Designing a minibinder against a Lacticaseibacillus DUF4176 protein

The target was a DUF4176 domain-containing protein from Lacticaseibacillus, possibly a single domain of it. Its binding site combined a helical face with neighboring strands and loops.

Target sequence: MLTKEQYFMSNIYPLGSVVTLKDGTQKVMIIGRGVVTNGDEGKEFFDYVACLYPAGIFNEQMIYFNQENIDHCFFKGFSDEEEAAFDEVYPSLVAKLPEDVKRGEV

Starting minibinder, 65 residues: MKKKYAFILYNVDKGGISVWIIFKYENDDGEDVVDVYYFDDDDLNDDDGREEYESLIYEAKYYFR

Co-folded model of the target and the binder:
Amino acid sequence: MLTKEQYFMSNIYPLGSVVTLKDGTQKVMIIGRGVVTNGDEGKEFFDYVACLYPAGIFNEQMIYFNQENIDHCFFKGFSDEEEAAFDEVYPSLVAKLPEDVKRGEV
Amino acid sequence: MKKKYAFILYNVDKGGISVWIIFKYENDDGEDVVDVYYFDDDDLNDDDGREEYESLIYEAKYYFR
Repeated sequence: MLTKEQYFMSNIYPLGSVVTLKDGTQKVMIIGRGVVTNGDEGKEFFDYVACLYPAGIFNEQMIYFNQENIDHCFFKGFSDEEEAAFDEVYPSLVAKLPEDVKRGEV
Repeated sequence: MKKKYAFILYNVDKGGISVWIIFKYENDDGEDVVDVYYFDDDDLNDDDGREEYESLIYEAKYYFR
């Protein structure tokens, strides 16, 4: 049985969730989770990648952010037993990150 | 019954590729196991890394059947 704190830390938003970030009012839709980016300063990990809502993916413009960057959730995406299983393994994915991959900051 | 799961997460951008392969299953002792594998460009350009990747992808596809 997961503790309340462990449950909170493992509850990532499903694909299709629509949220706003703390430093903006633009809605974004989550289209990926557990993403490693390759920038000029090296590899960075983000909990989420999203596109602009409602326009969607436009010209490779993606928004990368983490759980702590989310201000409000307007819609929680579809969740079934596969999503629950993914949510359950997500902490193990984060724990396996190579040493040269840093948690990204927004 | 506990179900078995495999997740394949691809991210490809102009700077490179990252692939996660994740298995969630119950082992022979009845314990819940999560195995996580990560591959980047260097791993996939190495002969041994590519071979391991292809083997894991093949195994993962059986979980989707």

Every structure and binding outcome here was computed, not measured.

The binder laid three strands across the site. Its Phe7, Leu9, Trp20, Ile22 and Val34 covered the helical face around target Phe86, Val89 and Leu93, while its Asn11 and Asp13 hydrogen-bonded to the target strand at Val36 and Asn38. Each design was made from the best so far, called the incumbent, and its substitutions were kept only if it outranked that incumbent.

The first design, with Asp13→Lys and Val34→Leu in the binder, was predicted to bind far more weakly. Asp13 had hydrogen-bonded to both backbone and side chain of target Asn38, and Val34 had rested on target Val89 and Ser92. Lysine cannot accept hydrogen bonds as aspartate does, and leucine needs more room than valine, but no reliable bound structure emerged to distinguish these explanations.

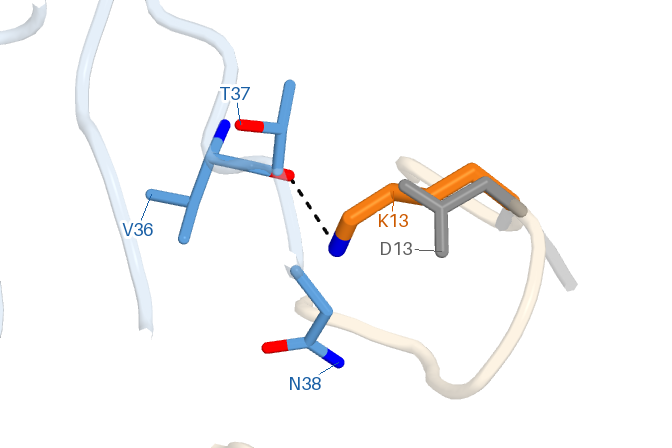
Asp13→Lys near target Val36, Thr37 and Asn38, with the old side chain gray, the new one orange and target residues blue. Dashes in these pictures mark polar contacts in a single prediction; the description keeps to bonds found in a majority of the models.

Phe7→Asp with Val34→Met was predicted to impair binding severely. Binder Phe7 had covered target Ala85, Phe86 and Val89, the last shared with binder Val34. The variant's placement was uncertain, although burying a carboxylate against that nonpolar patch would probably be costly.

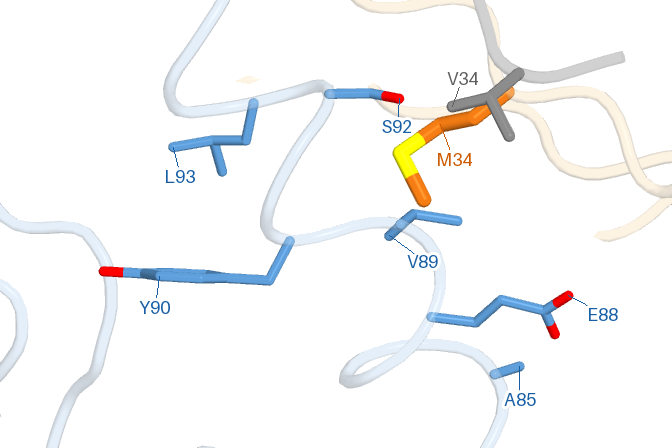
Val34→Met, overlaid on the incumbent's pose, near target Val89, Ser92 and Leu93.

The design carrying Ile22→Lys and Tyr38→Trp was predicted to bind much more weakly. Binder Ile22 had touched target Val89 and Leu93, and binder Tyr38 had lain against target Pro98. The new contacts could not be established; a charge on a hydrophobic surface and an oversized ring were both plausible causes.

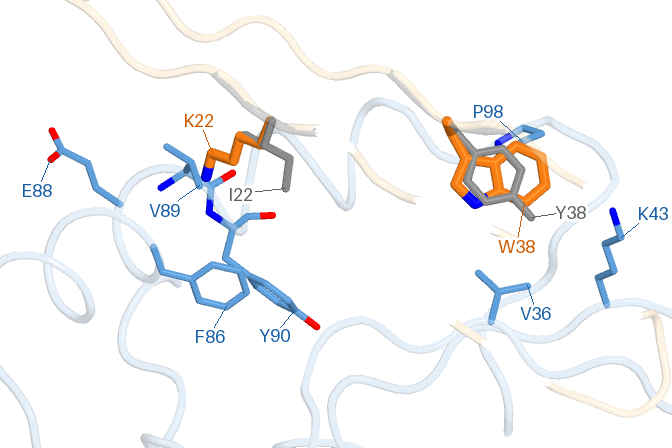
Ile22→Lys and Tyr38→Trp, overlaid on the incumbent's pose, with target Val36, Lys43, Val89 and Pro98.

Together, Lys3→Asn and Trp20→Asp were predicted to impair binding. Binder Trp20 had spanned target Leu93, Lys96 and Leu97, whereas aspartate reached only Leu93. Asn3 gave up a glancing contact with target Glu81. Reduced nonpolar coverage may have mattered, even though binder Leu9 now reached Leu93.

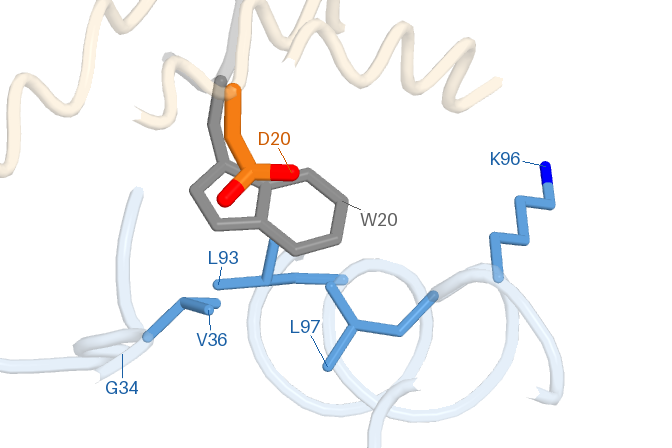
Trp20→Asp beside target Leu93, Lys96 and Leu97.

With Tyr5→Phe and Phe7→Met, the binder was predicted to bind far more weakly. The original rings had covered the target helix from Glu82 to Val89. Both replacements were hydrophobic, yet the variant found no dependable position, suggesting that the tyrosine hydroxyl, the flat ring at position 7, or both were useful.

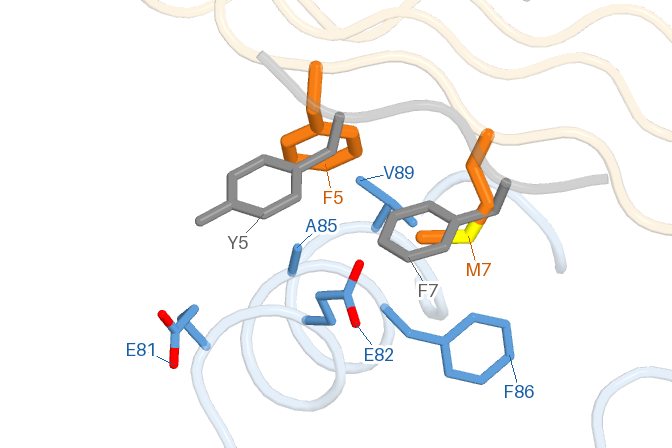
Tyr5→Phe and Phe7→Met against target Glu82, Ala85, Phe86 and Val89.

Lys14→Tyr plus Tyr38→Asn was predicted to impair binding. Binder position 14 made no lasting contact in either form. At binder position 38, asparagine only grazed target Pro98, where the ring had packed, and binder Asp13 lost its hydrogen bond to the target's Asn38 side chain. Aromatic rings fit well against proline, so the missing ring was a likely contributor.

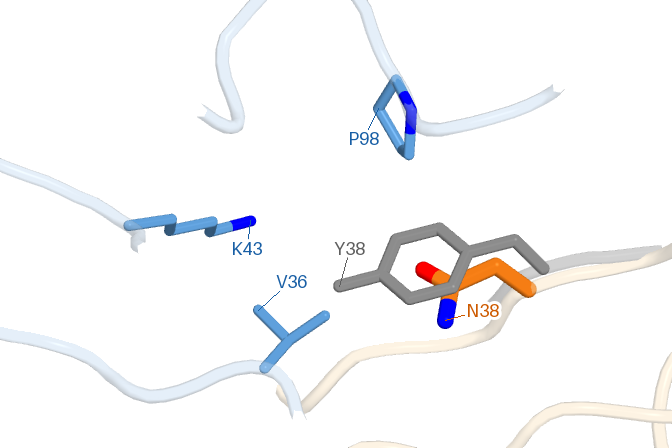
Tyr38→Asn near target Val36, Lys43 and Pro98.

Ser18→Thr with Tyr38→Phe was predicted to improve binding. Serine had simply touched target Val36; threonine also hydrogen-bonded to its backbone and reached target Lys43. Phenylalanine kept the contact with target Pro98 and added Val36, while binder Trp20 gained a hydrogen bond to the backbone of target Gly34. Threonine's preference for strands and the less polar ring may both have helped. This design became the incumbent.

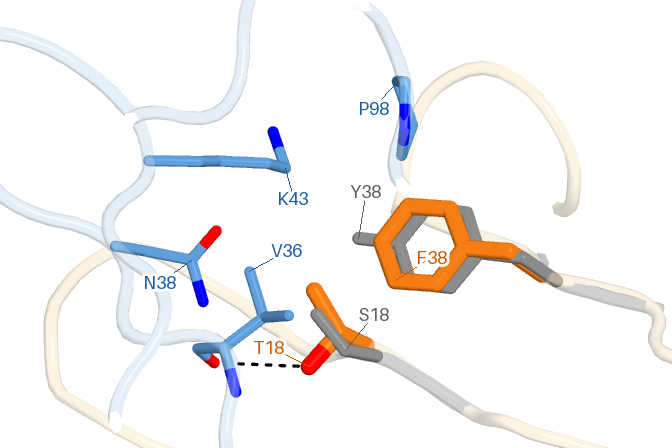
Ser18→Thr and Tyr38→Phe with target Val36, Asn38, Lys43 and Pro98.

Next, Asp13→Leu and Phe38→Val were predicted to impair binding greatly. The complex could not be modeled with confidence. However, leucine's side chain could not reproduce aspartate's hydrogen bonds to target Asn38, and valine was probably too short to bridge target Val36 and Pro98.

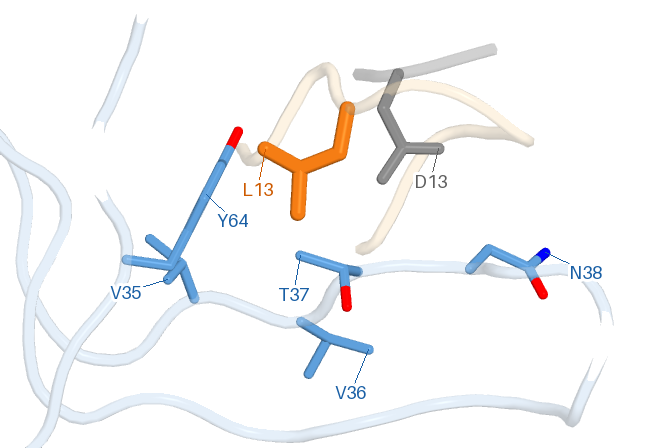
Asp13→Leu near target Val36, Thr37, Asn38 and Tyr64.

A design with Lys3→Arg and Asp40→Ile was predicted to bind more weakly. Arginine preserved the salt bridge to target Glu81 but lost lysine's packing there. Isoleucine still touched target Lys43 but could not pair with its charge as binder Asp40 had, which suggested that contact alone was an incomplete replacement.

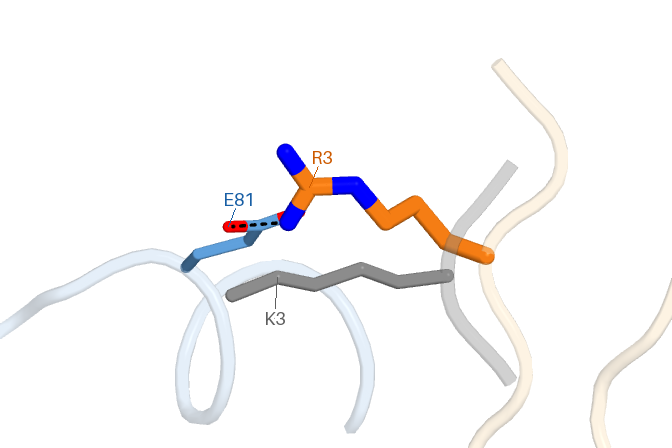
Lys3→Arg beside target Glu81.

Phe7→Trp and Ile17→Val left predicted binding about the same. Tryptophan kept the contacts with target Ala85, Phe86 and Val89, adding packing and a hydrogen bond at Glu82. Binder position 17 only brushed target Asn38 in either form. The added contacts brought no evident gain, and the incumbent stayed.

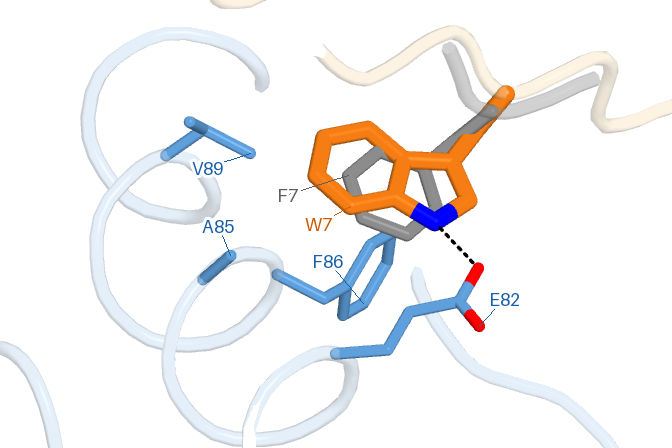
Phe7→Trp against target Glu82, Ala85, Phe86 and Val89.

The pair Ile22→Thr and Asp40→Gly was predicted to impair binding. The smaller, more polar threonine held target Val89 but lost Leu93, and glycine gave up both packing and the salt bridge with target Lys43. Binder Trp20 also lost its hydrogen bond to target Gly34. Any of these losses could have contributed.

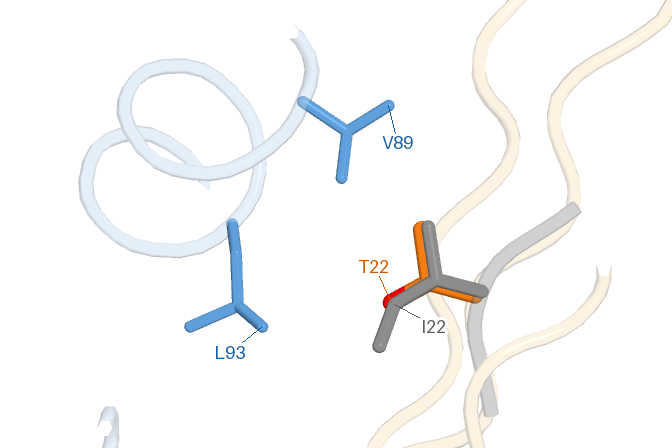
Ile22→Thr beside target Val89 and Leu93.

With Thr18→Gln and Trp20→Glu, predicted binding was essentially unchanged. Both positions lost their hydrogen bonds to the target backbone, although Gln18 still touched target Val36 and Glu20 touched target Leu93 and Leu97, reaching farther than aspartate had. New hydrogen bonds may have compensated: binder Asn11 to target Tyr64, binder Asp13 to target Thr37, and the binder's Val34 backbone to target Lys96. Neither substitution was kept.

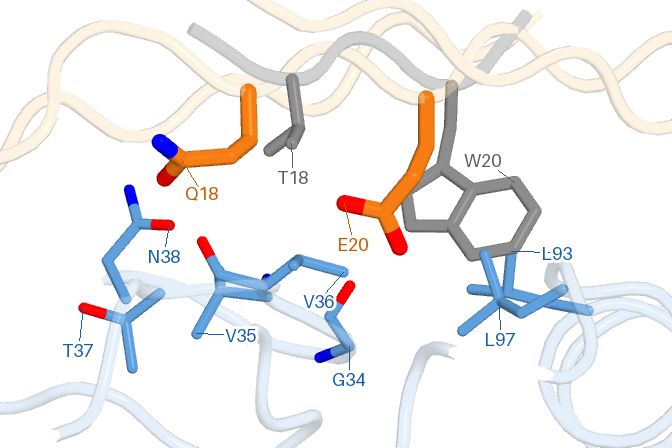
Thr18→Gln and Trp20→Glu with target Gly34, Val36, Leu93 and Leu97.

Asn11→Val with Lys24→Ile was predicted to impair binding sharply. Valine stayed against target Val35 but lost asparagine's hydrogen bond to the backbone of target Val36. Isoleucine retained target Val89 but lost Ala85 and the salt bridge to Glu88, which now lay near the like-charged binder Asp32. Binder Lys3 also lost its salt bridge. Forfeiting these polar pairings probably explained the decline.

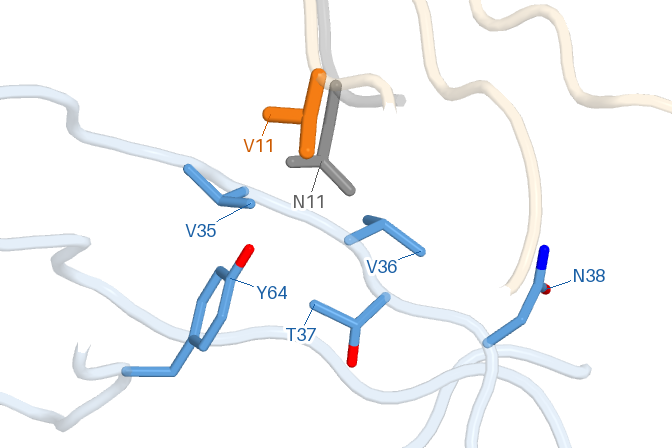
Asn11→Val near target Val35, Val36 and Tyr64.

The design combining Phe7→Trp and Gly15→Asn was predicted to bind about as tightly as the incumbent, which remained in place. Tryptophan covered the same target residues as phenylalanine. Asn15, in a binder loop, gained a hydrogen bond to the backbone of target Asn38, perhaps offset by binder Ile22 losing target Val89.

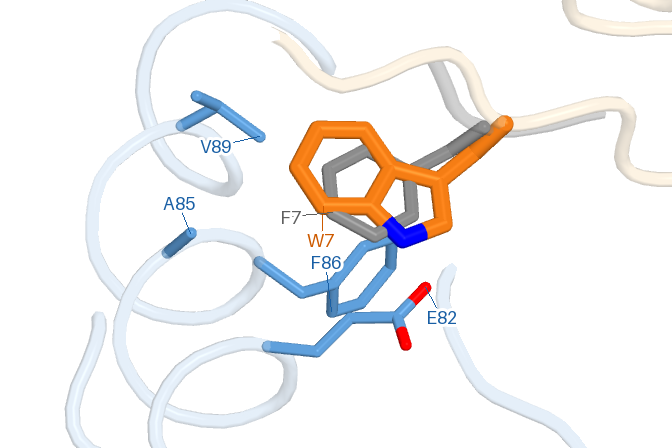
Phe7→Trp beside target Glu82, Ala85, Phe86 and Val89.

With Phe7→Trp and Trp20→Leu, the binder was predicted to bind more tightly. Trp7 covered target Ala85, Phe86 and Val89 as phenylalanine had. Leu20 kept target Leu93 and Leu97 but relinquished Gly34, Val36 and Lys96. Those three gained contacts from binder Leu9, Asn11 and the Val34 backbone, respectively, while some packing elsewhere on the helix was lost. Leucine may have let the sheet settle differently, since Phe7→Trp had brought no gain with other partners, but neither substitution was tested alone. Both were carried forward.

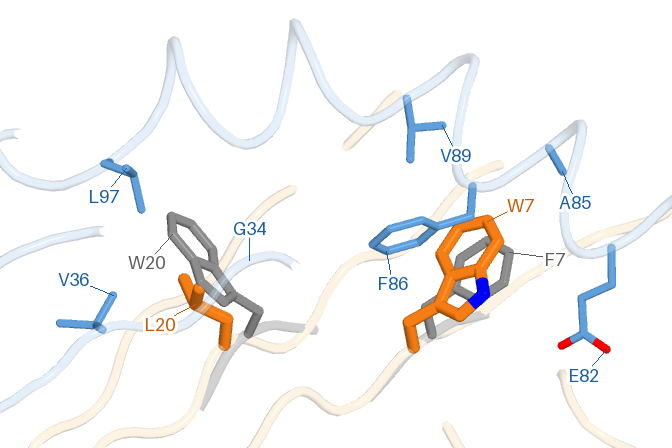
Phe7→Trp and Trp20→Leu with target Gly34, Val36, Phe86, Val89 and Leu97.

Gly15→Asn and Lys24→Leu made little difference to predicted binding and were not kept. Where glycine had scarcely met the target, Asn15 hydrogen-bonded to the target's Asn38 backbone and its Asp40. Leu24 touched target Val89 just as lysine had. Loss of the salt bridge between binder Lys3 and target Glu81 may have canceled the gains.

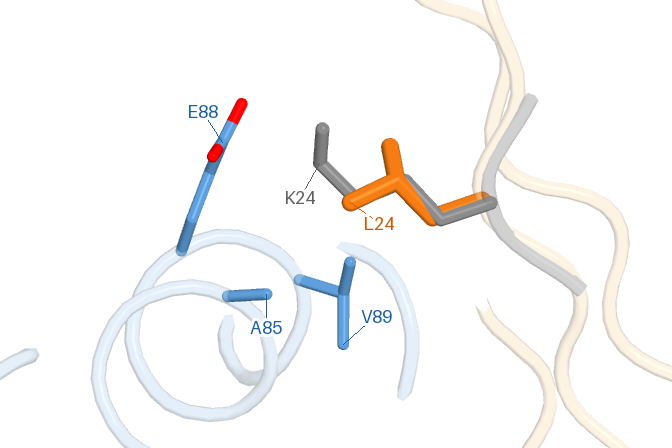
Lys24→Leu near target Ala85, Glu88 and Val89.

The best design overall therefore carried Phe7→Trp, Ser18→Thr, Trp20→Leu and Tyr38→Phe. It was predicted to bind far more tightly than the start, with a confidently modeled interface.

Final sequence: MKKKYAWILYNVDKGGITVLIIFKYENDDGEDVVDVYFFDDDDLNDDDGREEYESLIYEAKYYFR

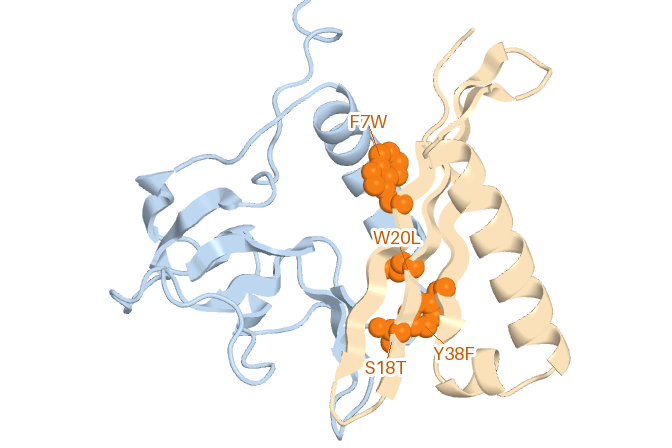
The final complex, with the target pale blue, the binder pale orange and side chains that differ from the start as orange spheres.

Against this target's helical face, the predictions favored an aromatic ring at binder position 7, leucine at 20, and retention of Tyr5, Ile22 and Val34. Along the target strand from Val36 to Asn38, they favored short hydrogen-bonding side chains: binder Asn11, Asp13 and Thr18. Phenylalanine at binder position 38 bridged target Val36 and Pro98, while binder Lys3 and Asp40 supplied opposite charges for target Glu81 and Lys43.

Because substitutions came in pairs, the lessons for single positions remained inferences. The predictions disfavored designs with a charge at binder position 7 or 22, a nonpolar side chain at 11 or 13, a longer one at 34, a small residue or tryptophan at 38, or no acid at 40. Overall, they favored well-fitted nonpolar cover for the helix with the polar pairings around it preserved.